Residue replacements in a minibinder against a Desulfobacterales AMP-dependent synthetase/ligase domain-containing protein

The target is an AMP-dependent synthetase/ligase domain-containing protein from Desulfobacterales.

Target sequence: MNISDIIKRHVRNTPDKTAVIFGERRITYAQLDALINRTADGLLKTGLKRGDVLSLFLPSIPELIISYLGTARAGITVNVVNAMLREQEVVYILKDCQSRAIIVDKARRPIIEAVKPELKSLEMVMVHNDAENKSYASLESILDQGSEDFKPVGTKGSDVCHLMYTSGTPFRGRQAFKTAFAG

Starting binder sequence: RRRKKYPKNFVYLDEDGFEDDEDQIQLLYLKYVVYFVSAGNTEGGDEEYKKKAEKYKKEYEEKLKKR

All structures and binding outcomes described here are computed predictions, with no affinity measurements behind them.

Trial 1 makes the replacements G40I/N41I in the binder's first helix. The G40 backbone hydrogen-bonds to target N82, while N41 bonds to the backbone of target L58, S60 and V81 and touches L64 and A83. Predicted binding is much stronger, and this variant becomes the working design. I40 lies against target V80 and M164, and I41 meets P59, S60 and L64, with a backbone hydrogen bond to A83. Covering this largely nonpolar patch probably outweighs the lost polar bonds, although neither replacement can be credited alone.

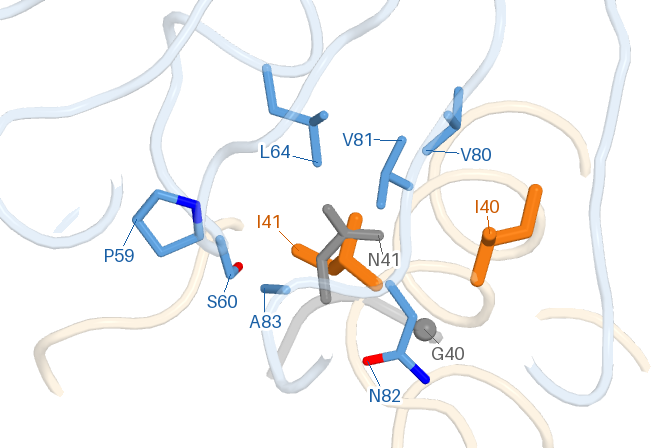
G40I/N41I beside target P59, S60, L64 and V80 to A83, with old side chains gray, new ones orange and target residues blue. Only one of the repeated predictions is pictured each time, with dashes for its possible hydrogen bonds; only those that persist from model to model count as bonds in the text.

Trial 2 introduces Y29L in the first helix, where the binder's tyrosine rests on target I6. Predicted binding is about the same, and the working design keeps tyrosine. Leucine also reaches I6, suggesting that either side chain supplies enough nonpolar surface in this setting.

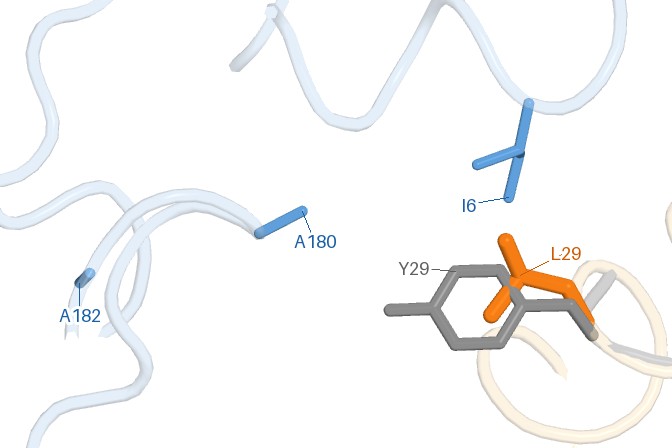
Binder Y29L with target I6, A180 and A182.

Trial 3 tests D14T in the loop preceding the first helix. D14 touches target T18 and I21 and pairs with A19 through a backbone hydrogen bond. The variant is a much poorer predicted binder. Threonine preserves the backbone bond and contacts target T18, A19 and Y29, so the cost may lie in losing the negative charge near target K17.

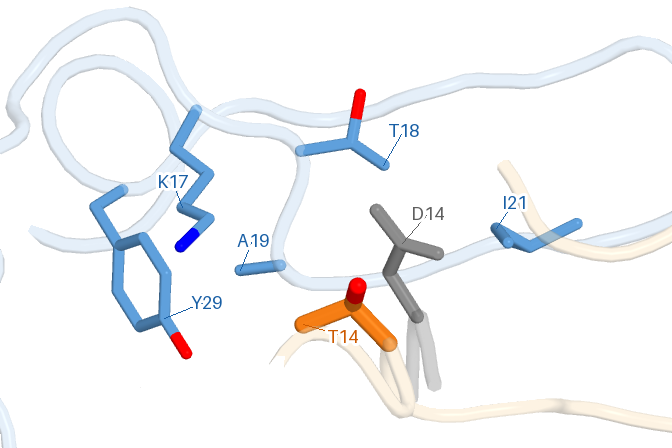
D14T with target K17, T18, A19, I21 and Y29.

Trial 4 makes F10V in the same loop, where phenylalanine only grazes target I21, F22 and S60. Predicted binding is far weaker. Valine is similarly peripheral, and the backbone of neighboring binder V11 loses its hydrogen bond to target S60. Direct contacts explain little here; the ring may help to shape the loop.

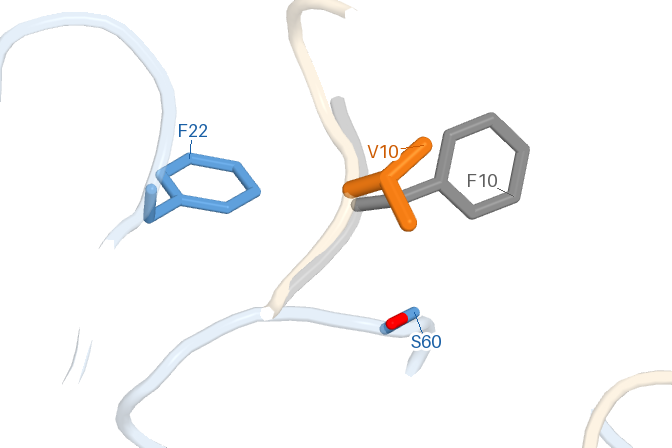
F10V with target F22 and S60.

Trial 5 examines L30V, at a first-helix leucine that sits against target I6, I7 and Y29. The result is a much poorer predicted binder. Valine retains I6 and I7 but does not reach target Y29. Its shorter reach and lower helix propensity may both contribute.

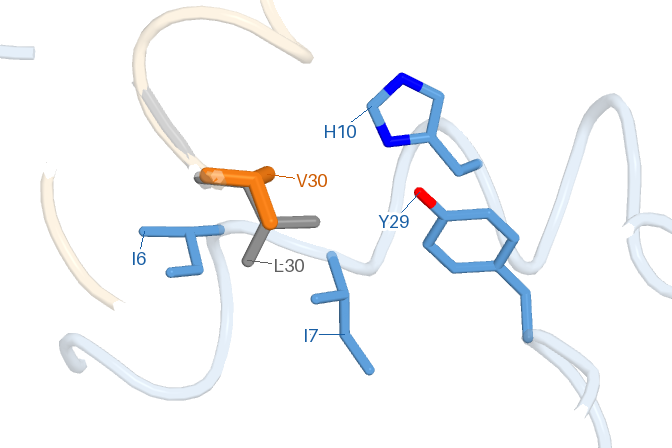
L30V with target I6, I7, H10 and Y29.

Trial 6 combines two loop replacements, F10H/E43M. F10 skims target I21, F22 and S60, and the E43 backbone hydrogen-bonds to target N82. Predicted binding weakens greatly. Histidine stays at the margin of the interface, while methionine rests on N82 without the hydrogen bond. Either the more polar ring or the loss of glutamate could be responsible.

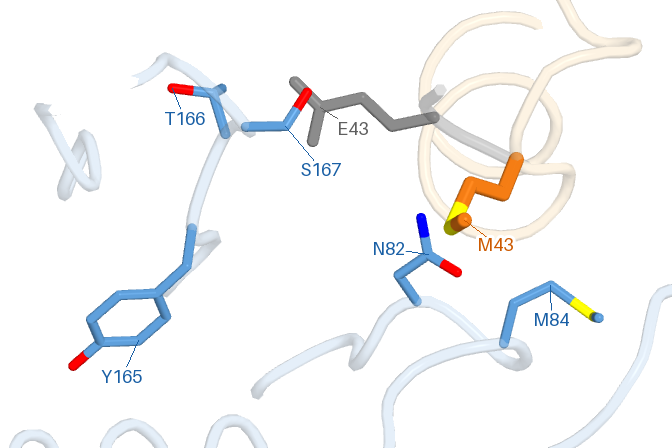
E43M with target N82, M84, Y165, T166 and S167.

Trial 7 tests D14N/F36L. D14 adjoins target T18, A19 and I21, and F36, in the first helix, contacts target M164 and F177. This is a far poorer predicted binder. Asparagine keeps the A19 bond and adds one to the T18 backbone, while leucine retains only M164. Because asparagine is nearly the shape of aspartate, the result fits a need for charge, but the lost aromatic contact could also account for it.

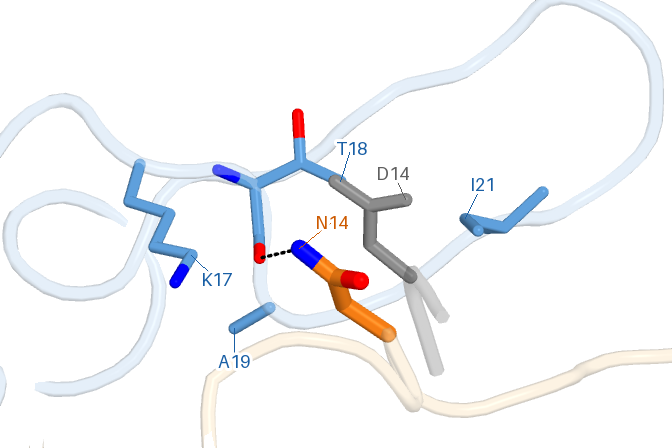
D14N with target K17, T18, A19 and I21.

Trial 8 introduces V33I in the first helix, where valine touches target I3 and I6. Predicted binding is weaker. Isoleucine keeps I3 but exchanges I6 for target Y68, which suggests that the extra carbon shifts the packing without improving the fit.

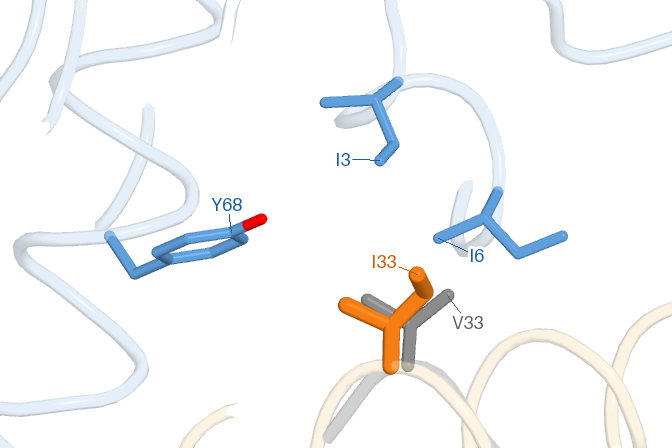
V33I with target I3, I6 and Y68.

Trial 9 makes L13F/Y49R. Loop residue L13 lies on target V20, and Y49, in the second helix, both touches and hydrogen-bonds to target S60. Predicted binding is much weaker. The binder cannot be placed reliably on the target, so no new contacts can be assigned. Crowding at position 13 and loss of the tyrosine's interactions are both possible causes.

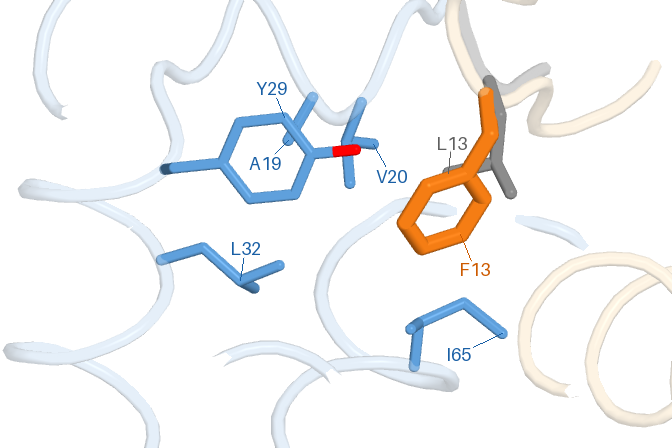
L13F with target A19, V20, Y29, L32 and I65.

Trial 10 examines D14M/V34Y. D14 runs alongside target T18, A19 and I21, while V34, in the first helix, meets target I65. The variant is a much poorer predicted binder. Methionine keeps the A19 backbone bond and touches target Y29; tyrosine contacts target L64 and I65 and bonds to S60. Binder F18, however, loses target T14 and K17. Removing the charge or adding bulk may displace the loop enough to outweigh the new contacts.

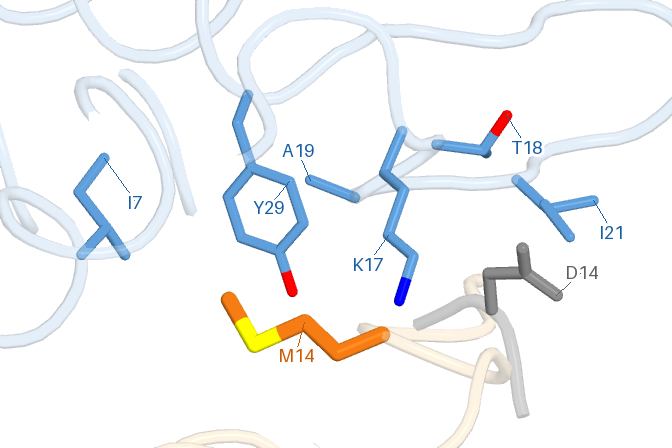
D14M with target I7, K17, T18, A19, I21 and Y29.

Trial 11 combines F10Y/L27I. F10 has only glancing contact with target I21, F22 and S60, and the backbone of L27, in the first helix, hydrogen-bonds to target H10. Predicted binding is weaker. Both new residues reproduce the old contacts, which leaves the result largely unexplained. Binder L30 does lose target Y29, perhaps reflecting a small shift of the helix.

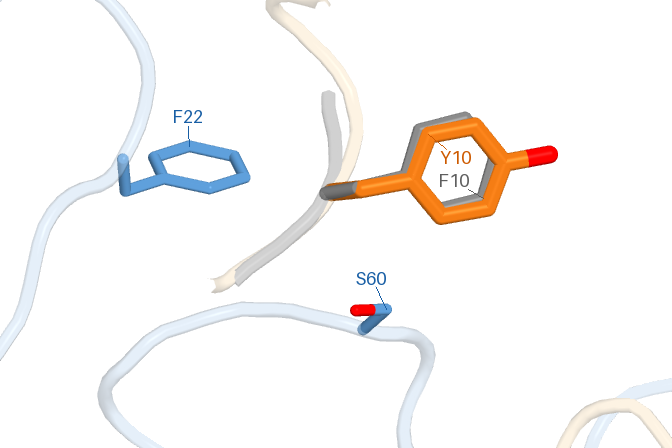
F10Y with target F22 and S60.

Trial 12 tests G44W/Y49H. G44, in the loop between the helices, brushes target M84, and Y49 engages target S60. Predicted binding is far weaker. Tryptophan scarcely reaches target M164, histidine makes no lasting target contact, and binder E43 loses its backbone bond to target N82. The penalty may come from losing the S60 interaction, from restricting a flexible glycine position, or from both.

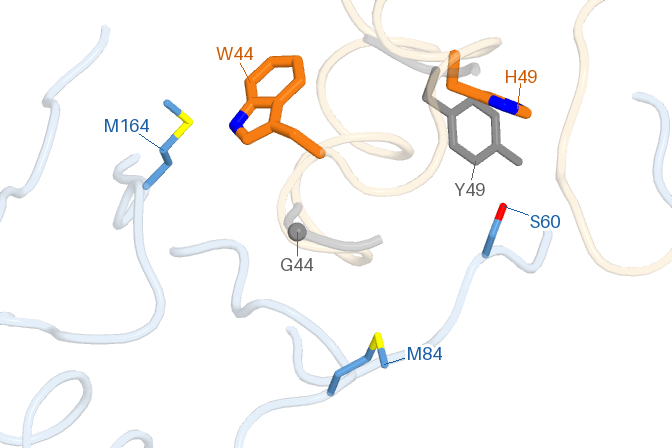
G44W/Y49H with target S60, M84 and M164.

Trial 13 makes Q26A in the first helix, where glutamine leans on target R9. The variant is a better predicted binder, and Q26A joins G40I/N41I in the working design. Alanine only lightly touches target I6, R9 and H10. Elsewhere, binder D14 now forms a salt bridge with target K17 and a hydrogen bond to target Y29, although binder V11 loses its bond to target S60. A small, helix-favoring residue may let the helix and loop settle more favorably.

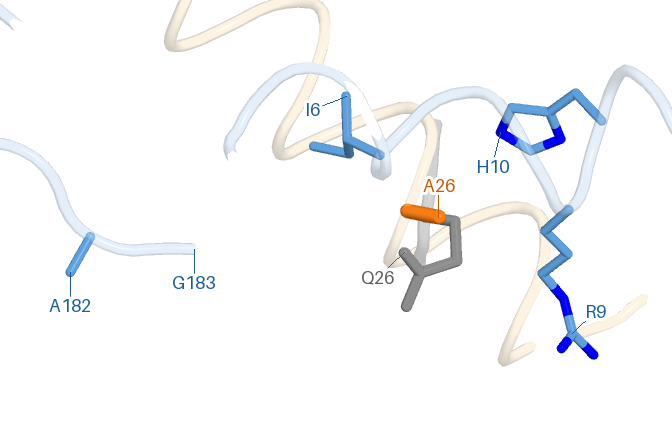
Q26A with target I6, R9, H10, A182 and G183.

Trial 14 applies F10V to this working design, in which F10 grazes target I21, F22 and G23. Predicted binding is much weaker. Valine makes the same faint contacts, but binder D14 loses its salt bridge to target K17 and its bond to target Y29. This supports an indirect role for phenylalanine in positioning the loop.

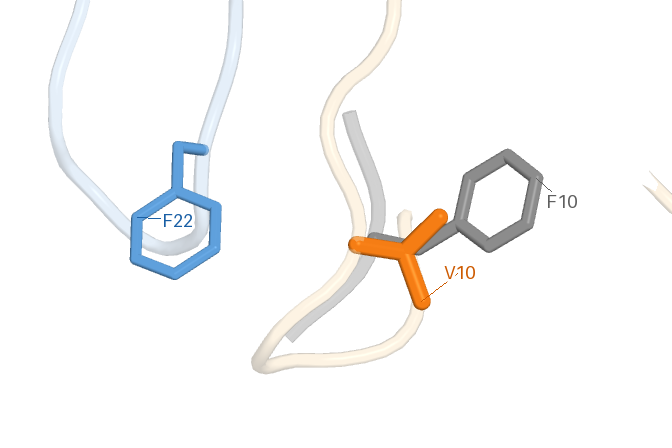
F10V with target F22.

Trial 15 revisits D14T, with the aspartate now bonded to target K17, A19 and Y29. The result is a far poorer predicted binder. Threonine touches target T18 and A19 and keeps the backbone pairing, but forms neither the salt bridge nor the bond to target Y29. A preference for the carboxylate would fit every variant tried at this position.

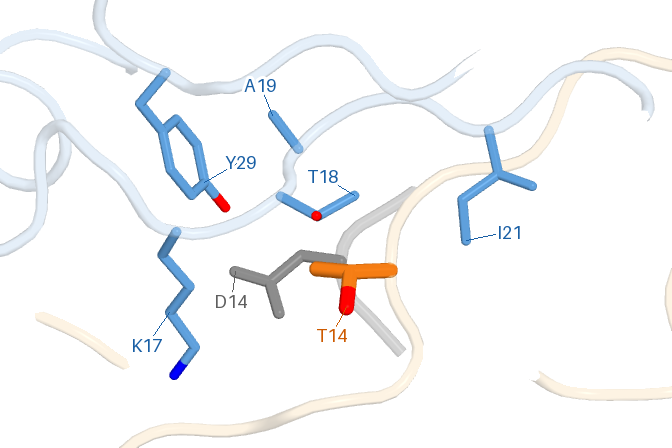
D14T with target K17, T18, A19, I21 and Y29.

Trial 16 revisits Y29L, with the binder's tyrosine now spanning target I3 and I6. Predicted binding is weaker, and tyrosine is retained. Leucine reaches only I6, and binder D14 loses its hydrogen bond to target Y29. The ring's added contact with I3 may explain why a replacement that is neutral in trial 2 carries a cost here.

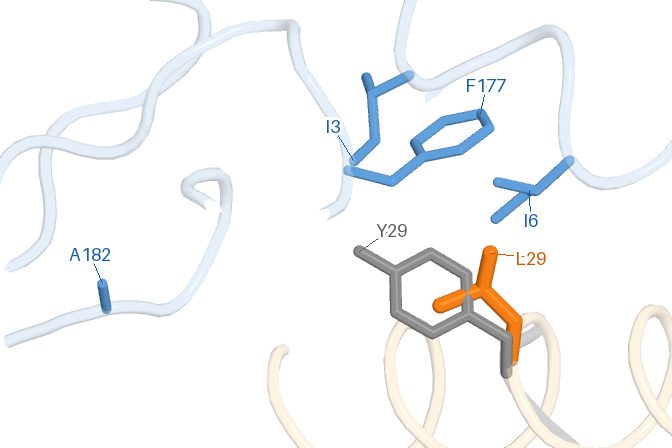
Binder Y29L with target I3, I6, F177 and A182.

The best design overall carries Q26A/G40I/N41I. It is a much better predicted binder than the starting design, and its interface is modelled with confidence.

Final binder sequence: RRRKKYPKNFVYLDEDGFEDDEDQIALLYLKYVVYFVSAIITEGGDEEYKKKAEKYKKEYEEKLKKR

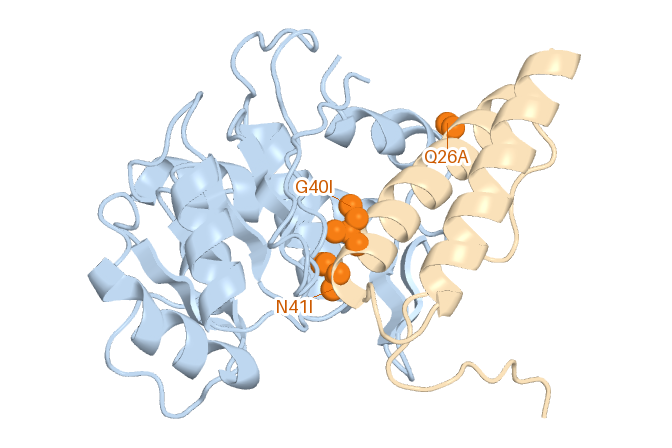
The whole final complex, with the target pale blue, the binder pale orange and the side chains that differ from the start as orange spheres.

The predictions favor a first helix that presents a hydrophobic face to this target. Binder Y29, L30 and V33 cover target I3, I6 and I7; binder V34 and V37 meet target I65, Y68 and V80; and binder F36 lies on target M164 and F181. Isoleucines at 40 and 41, tested only together, extend this face over target P59, L64, V80 and M164. Size appears to matter, with tyrosine preferred to leucine at 29 once A26 is present, leucine to valine at 30, valine to isoleucine at 33, and alanine to glutamine at 26.

Around that face, the favored model pairs the backbones of binder Y12 and D14 with target I21 and A19. It places acidic side chains opposite basic ones, binder D14 at target K17 and binder D20 and D23 at target R9, while binder S38 and Y49 hydrogen-bond to target S60. The predictions argue against removing the charge at 14 or replacing F10, despite its sparse contacts. They also disfavor variants with bulkier residues at 13, 34 or 44, or without Y49, although that evidence comes only from paired replacements.